The target is the chloroplastic short-chain dehydrogenase TIC 32 from Phaseoleae.

Target sequence: MWVWPFSRKGGSGFSSSSTAEEVTHGIDGTYLTAIVTGASSGIGAETARVLALRGVHVIMGVIDMIGANNVKEAILKQIPTAKVDIMELDLSSMESVRNFAAKFNSSGLPLNILM

Starting antibody Fv, numbered sequentially along each chain: VH: EVQLVQSGAEVKKPGASVKVSCKASGYTFTDHHMHWVRQAPGQGLEWIGYIYPGNGGTTYRRKFQGRVTMTADTSTSTVYMELSSLRSEDTAVYYCARLGGAGRYFAYWGQGTLVTVSS VL: DVQVTQSPSSLSASVGDRVTITCRSSQSLPSFITPRDFSWYLHKPGKAPQLLIYEASNRASGVPDRFSGSGSGTDFTLTISSLQPEDFATYYCQQFLNKTHTFGQGTKVEIK

In silico complex, binder last:
């Protein structure tokens, strides 16, 4: 029935970020929590933006805290009511992953979406 | 303009059930959660829970789990809240409410429905 | 469950007075969470509650600038800089935390 926006149609002028926004249109993500890794740039940043647009509480798991804060500020400029927070995460370090997991688990936040 | 219009006042006996309706207009009904909040006489506001009409998913405050059921009729853009096994302390004004945008605050409220539980 | 303690429970004031109402959450937020999920409402008998302040400090549309909100961590404050006749009402704060919306007990502001 529905061909994922993954098939990448350009006929209406949409980009991949436009396509993700179209696919999630009408979805209310309020009360969902997502962890988005690599969210300080690129596809990760756009993923964070689209989830936040749908009301999802986004936790950006990043090495580059400054870059992530810039992304967060850009999201809040576009979506003033967005709920976006940042946690340090270095996926190449088992200690960092364990510390991240411990902090997140102790927070009481749900985890509904992991990217 | 977002509008939430509720059903009229109800008088019930202890042990009965009540079903309050909330008809929404001015927005896409299936895109937003609908919440219920009540206020008993002389008491503060108390959040009951919500339904997401887009998929029928519900969340109820623990105090009400097992006694409250929320449903949505997308063809009429109407949410229902049913409260069973009524007690006198369930006497309250019941409000439906919707969040503002992607926020976690109640920007839009119904006019309220008084439910009175008395012998 | 998260508890939100609002104080005072009531107060008497005159037109023109500065009024301050405080809410305190029973749970501190994790260090990585921005503490913005507080809002303030005005409620008059026979009327629906009316949003005044959202996300701790933002005035809702049409709300006069005499209303301001502030706070961080577990402590949040609503200030009415110069009370007007239409401001005599009951005020509620509300926090969203742990998937739950919790209201304070309310503060009734009465004419002295």

All structures and outcomes here are computed predictions, and real binding may differ.

## Heavy-chain 31 and 33, light-chain 37

This mutant changes heavy-chain aspartate 31 to serine, heavy-chain histidine 33 to alanine and light-chain aspartate 37 to leucine. Asp31 grazes the target, His33 hydrogen-bonds to target Asp28 and rests against target Tyr31, and Asp37 forms a salt bridge with target Lys83. Is the target held more firmly?

No, the predicted grip is weaker, with no reliable pose. Losing two polar contacts could explain it, though their effects can't be separated.

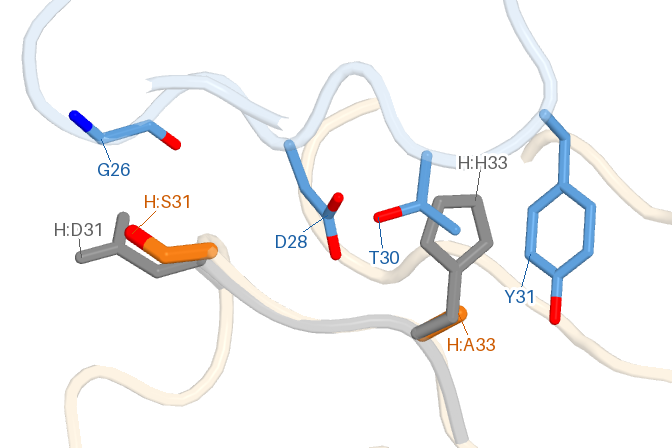
Heavy-chain histidine 33 to alanine and aspartate 31 to serine are overlaid on the earlier pose, with old side chains gray, new ones orange and target Gly26, Asp28, Thr30 and Tyr31 blue. The close-ups each come from a single predicted structure, whose polar contacts are dashed; only those that persist from model to model count as bonds in the text.

## Heavy-chain 104

Heavy-chain Arg104 lies against target Thr30 and Lys83 and hydrogen-bonds to the backbone of target Gly55. Does changing arginine 104 to glutamine make binding more or less avid?

Less avid, the prediction says. The pose is uncertain, but glutamine may be too short to make the same contacts.

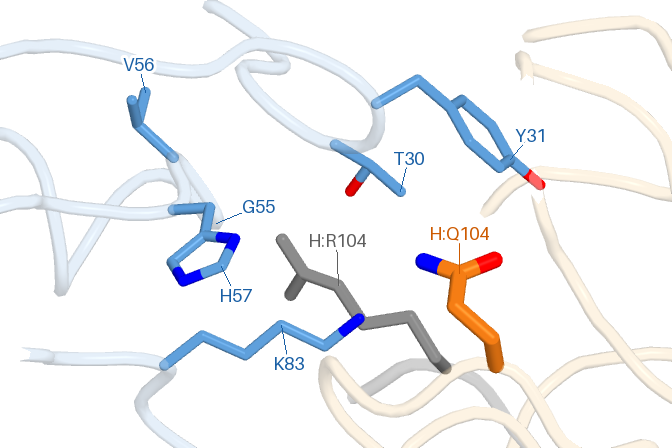
Heavy-chain arginine 104 to glutamine is shown near target Thr30, Gly55 and Lys83.

## Light-chain 31

Light-chain Ser31 only brushes target Lys103. Is it true that changing serine 31 to phenylalanine makes little difference?

No, modelled binding deteriorates. No dependable pose shows why, though a bulky ring may not fit here.

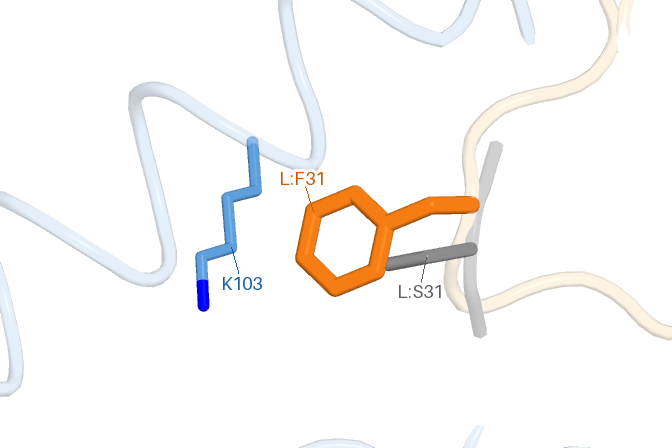
Light-chain serine 31 to phenylalanine appears beside target Lys103.

## Light-chain 32

Light-chain Phe32 sits against target Ile59, Met87, Lys103, Ser107 and Leu109. What happens if we change phenylalanine 32 to tryptophan?

Predicted binding improves greatly, and this becomes the working design. Trp32 keeps target Ile59, Met87 and Lys103, trading Ser107 and Leu109 for Asp85. The larger ring probably covers this partly hydrophobic strand surface better. Contacts shift elsewhere too: the backbone of heavy-chain Ala102 now hydrogen-bonds to target Lys83, while heavy-chain Tyr52 and Arg104 lose bonds to the target's backbone.

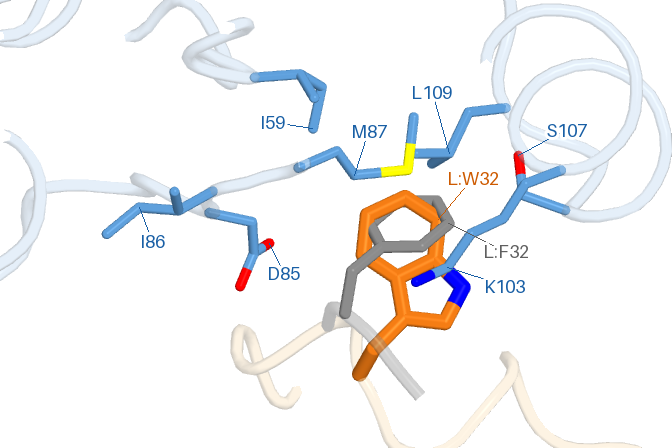
Light-chain phenylalanine 32 to tryptophan is shown among target Ile59, Asp85, Met87 and Lys103.

## Heavy-chain 31 and 52, light-chain 32

The edits are heavy-chain aspartate 31 to serine, heavy-chain tyrosine 52 to phenylalanine and light-chain tryptophan 32 to phenylalanine. Asp31 is peripheral, Tyr52 leans on target Asp28, and Trp32 covers the strand surface. Does the hold get firmer?

No, it is expected to loosen. Ser31 makes no lasting contact, Phe52 still meets target Asp28, and Phe32 misses target Ile59 and Asp85. Given the previous mutant, losing tryptophan is the likeliest cause.

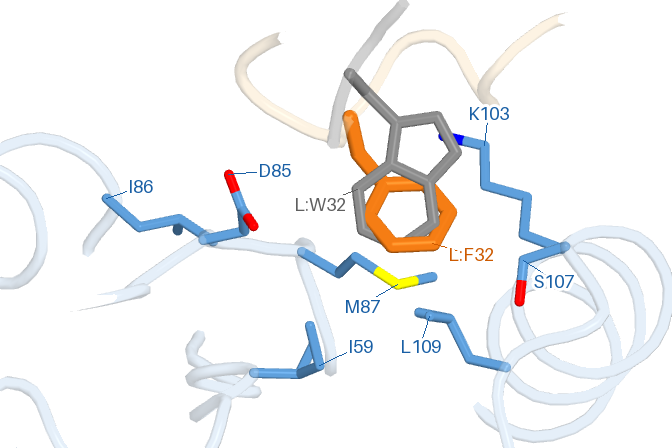
Light-chain tryptophan 32 to phenylalanine appears with target Ile59, Met87, Ser107 and Leu109.

## Heavy-chain 102, light-chain 35 and 38

Here we change heavy-chain alanine 102 to tyrosine, light-chain proline 35 to tyrosine and light-chain phenylalanine 38 to valine. Ala102 offers only its backbone bond to target Lys83, Pro35 touches target His57 and Lys83, and Phe38 has no consistent contact. Is binding more or less avid?

More avid, as modelled, and all three edits join the working design. Tyr102 keeps the backbone bond and reaches target Asp28, Leu53, Arg54 and Gly55. Tyr35 adds a hydrogen bond to target His57, while Val38 stays off the interface. The tyrosines plausibly help by widening the contact area, but no single edit can take the credit.

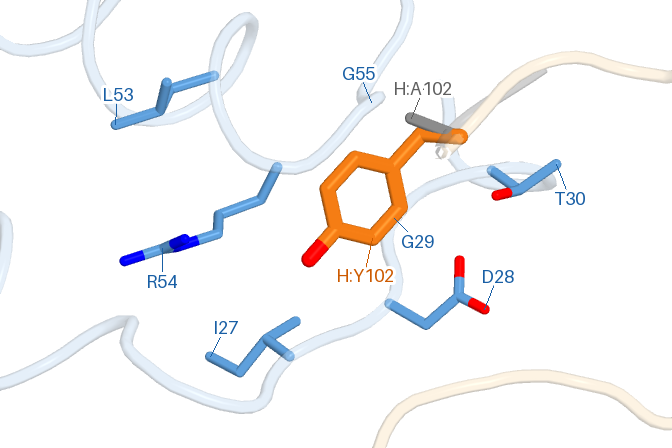
Heavy-chain alanine 102 to tyrosine is shown near target Asp28, Leu53, Arg54 and Gly55.

## Heavy-chain 52

Heavy-chain Tyr52 now rests on target Asp28 and hydrogen-bonds to the target's backbone at Gly26 and Asp28. Does changing tyrosine 52 to alanine tighten the grip?

No, the computed grip slackens. Alanine loses steady contact, and heavy-chain His33 drops a hydrogen bond to target Asp28. New salt bridges elsewhere apparently can't make up for the looser hold on this target loop.

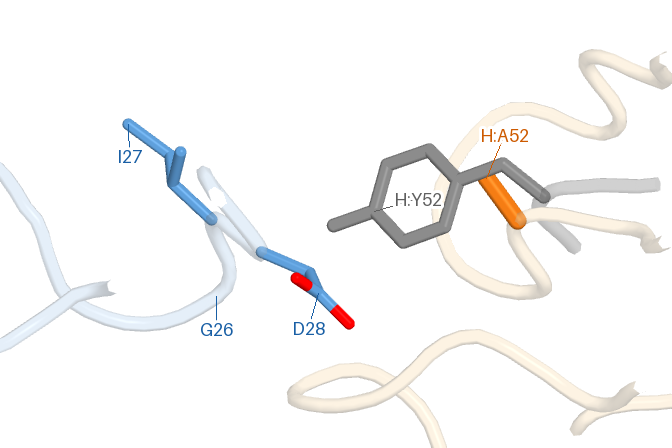
Heavy-chain tyrosine 52 to alanine appears beside target Gly26, Ile27 and Asp28.

## An amide at heavy-chain 33

Heavy-chain His33 hydrogen-bonds to target Asp28 through both side chain and backbone, and nestles against target Asp28 and Tyr31. What follows from changing histidine 33 to asparagine?

Predicted binding is roughly unchanged, so histidine stays. Asn33 gives up the packing but retains a hydrogen bond to target Asp28, suggesting that a polar partner matters more here than a ring.

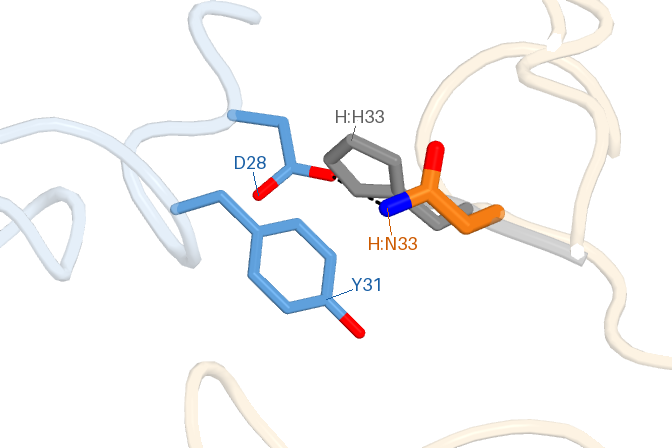
Heavy-chain histidine 33 to asparagine is shown with target Asp28 and Tyr31.

## An acid at heavy-chain 33

At the same spot beside target Asp28 and Tyr31, does changing heavy-chain histidine 33 to glutamate hold the target more firmly?

No, far less firmly in the prediction, and no trustworthy pose emerges. Since neutral asparagine is tolerated, repulsion between glutamate and target Asp28 is a reasonable explanation.

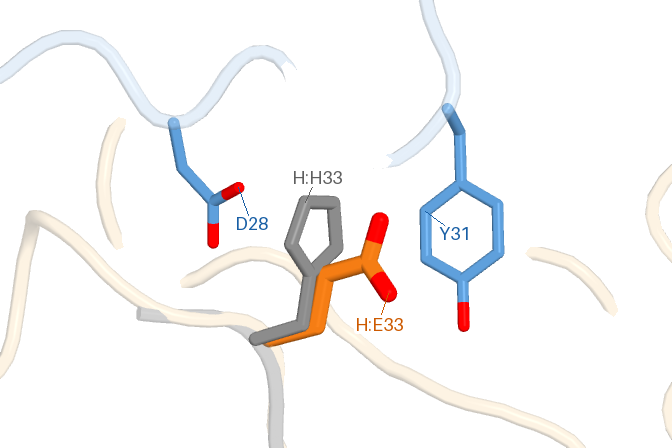
Heavy-chain histidine 33 to glutamate is overlaid on the earlier pose, near target Asp28 and Tyr31.

## Heavy-chain 102, light-chain 32 and 34

This mutant combines heavy-chain tyrosine 102 to glycine, light-chain tryptophan 32 to phenylalanine and light-chain threonine 34 to arginine. The two rings cover the patches around target Arg54 and Ile59, respectively, and Thr34 hydrogen-bonds to target Lys72 and Asp85. Does it bind more or less avidly?

It is expected to bind less avidly. Gly102 and Arg34 keep only backbone hydrogen bonds, and Phe32 touches just target Met87 and Lys103. Each edit removes side-chain contacts, so all may contribute.

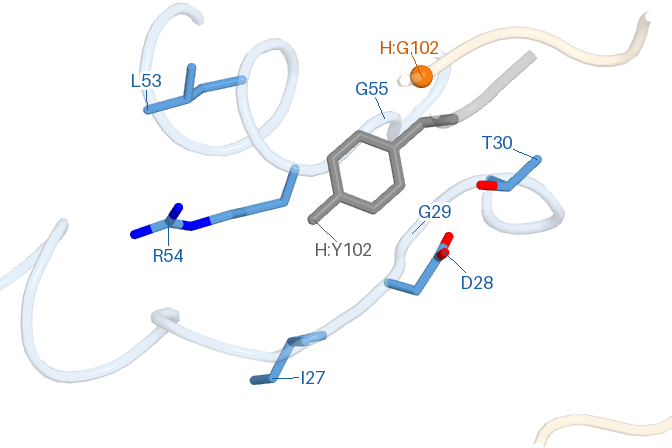
Heavy-chain tyrosine 102 to glycine appears near target Asp28, Leu53, Arg54 and Gly55.

## Heavy-chain 52 and 102, light-chain 35

Now we change heavy-chain tyrosine 52 to isoleucine, heavy-chain tyrosine 102 to glycine and light-chain tyrosine 35 to proline. These rings meet the target around Asp28, Arg54 and His57, respectively. Is it true that binding hardly changes?

No, predicted binding deteriorates sharply. The pose is unresolved, but stripping aromatic side chains from three patches probably removes too much of the interface.

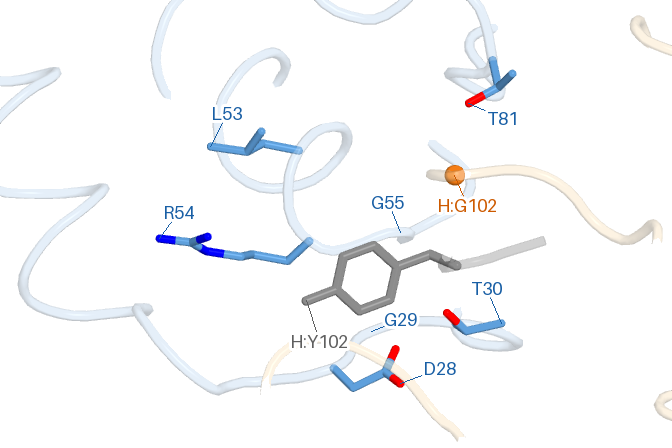
Heavy-chain tyrosine 102 to glycine is shown with target Asp28, Thr30, Arg54 and Thr81.

## Light-chain 101

Light-chain His101 both hydrogen-bonds to target Tyr31 and presses against it. What happens if we change histidine 101 to isoleucine?

Modelled binding gets much weaker, leaving no convincing pose. Isoleucine's side chain cannot hydrogen-bond, which suggests that target Tyr31 needs a polar partner here.

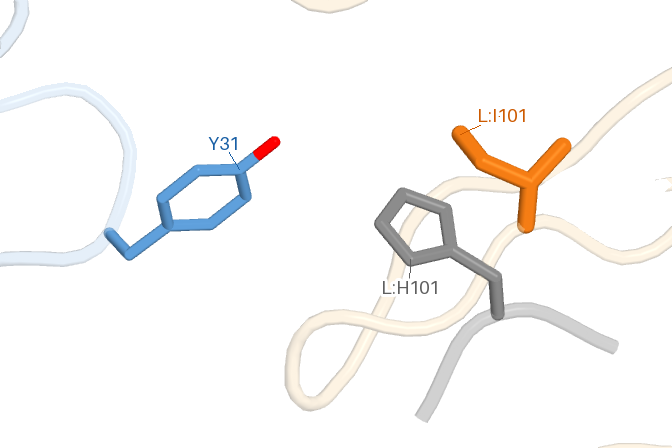
Light-chain histidine 101 to isoleucine appears beside target Tyr31.

## Light-chain 33

Light-chain Ile33 tucks against target His57 and Leu109. Does changing isoleucine 33 to glutamate give a firmer hold?

No, the predicted hold is far weaker. Glu33 loses both contacts and sits close to the negative charge of target Asp85. Lost packing and repulsion probably compound each other.

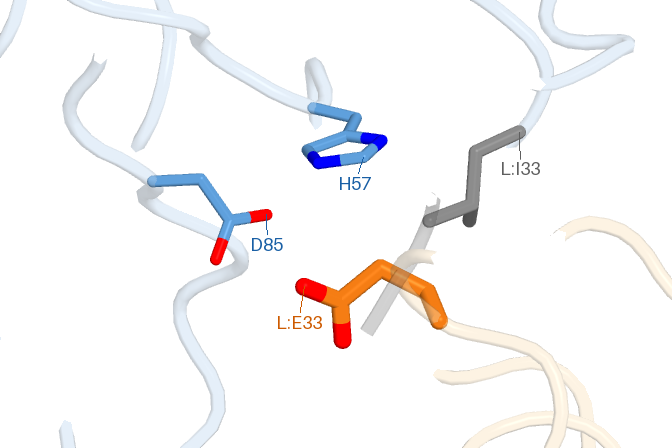
Light-chain isoleucine 33 to glutamate is shown near target His57 and Asp85, with the old binder overlaid on the new pose.

## Heavy-chain 52 and 102, light-chain 99

The edits are heavy-chain tyrosine 52 to arginine, heavy-chain tyrosine 102 to leucine and light-chain lysine 99 to arginine. Both tyrosines touch target Asp28, Tyr102 also spans target Leu53 to Gly55, and Lys99 skims target Pro110. Is binding more or less avid?

Less avid, by prediction. Arg52 finds no stable partner, Leu102 keeps only target Gly55 and the backbone bond to target Lys83, and Arg99 remains marginal. The missing rings are the likely cause.

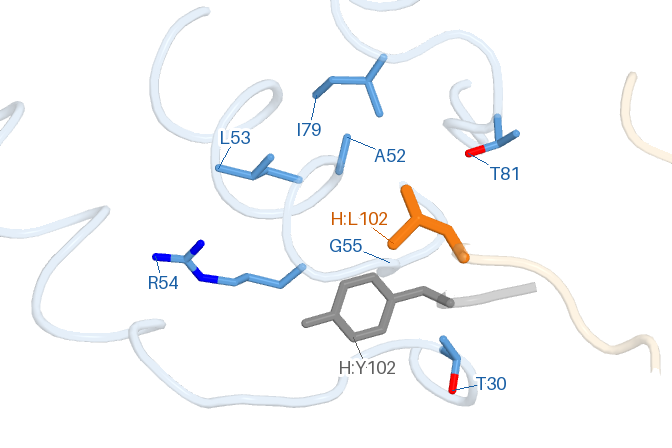
Heavy-chain tyrosine 102 to leucine appears near target Leu53, Arg54 and Gly55.

## Heavy-chain 103

Heavy-chain Gly103 scarcely reaches target Thr30. Is it true that changing glycine 103 to serine has little effect?

No, computed binding improves, and serine joins the working design. Ser103 only grazes target Thr30, Thr81 and Lys83, so its own contacts don't explain the gain. Light-chain Asp37 regains its salt bridge to target Lys83 and light-chain Glu55 meets target Thr81, though some hydrogen bonds are lost elsewhere. Serine may stiffen or reposition the loop.

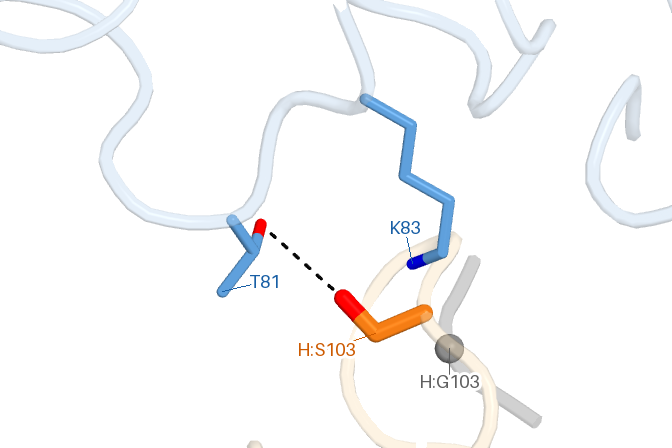
Heavy-chain glycine 103 to serine is shown beside target Thr81 and Lys83.

## What the predictions favor

The best design carries light-chain Trp32, Tyr35 and Val38 with heavy-chain Tyr102 and Ser103. It is predicted to bind far better than the start, with a confidently modelled interface.

Its sequence: VH: EVQLVQSGAEVKKPGASVKVSCKASGYTFTDHHMHWVRQAPGQGLEWIGYIYPGNGGTTYRRKFQGRVTMTADTSTSTVYMELSSLRSEDTAVYYCARLGGYSRYFAYWGQGTLVTVSS VL: DVQVTQSPSSLSASVGDRVTITCRSSQSLPSWITYRDVSWYLHKPGKAPQLLIYEASNRASGVPDRFSGSGSGTDFTLTISSLQPEDFATYYCQQFLNKTHTFGQGTKVEIK

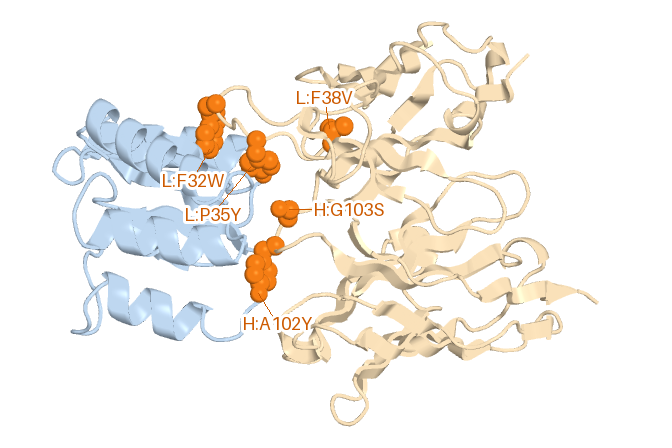
The whole final complex shows the target in pale blue, the binder in pale orange and side chains that differ from the start as orange spheres.

Along the target's strands, the predictions favor a large aromatic at light-chain 32, with tryptophan ahead of phenylalanine, and a hydrophobic neighbor at 33. Light-chain Thr34 and Asp37 supply polar partners for target Lys72, Asp85 and Lys83, though neither is tested alone.

Around target Asp28 and Tyr31, they favor hydrogen-bonding side chains: histidine or asparagine at heavy-chain 33, tyrosine at heavy-chain 52 and histidine at light-chain 101. They also prefer serine at heavy-chain 103 and arginine at 104. Tyrosines at heavy-chain 102 and light-chain 35 look useful, on evidence from combined edits only.

The predictions argue against phenylalanine at light-chain 31, against trimming the interface tyrosines, and especially against removing the polar partner at light-chain 101 or placing acids beside target Asp28 or Asp85.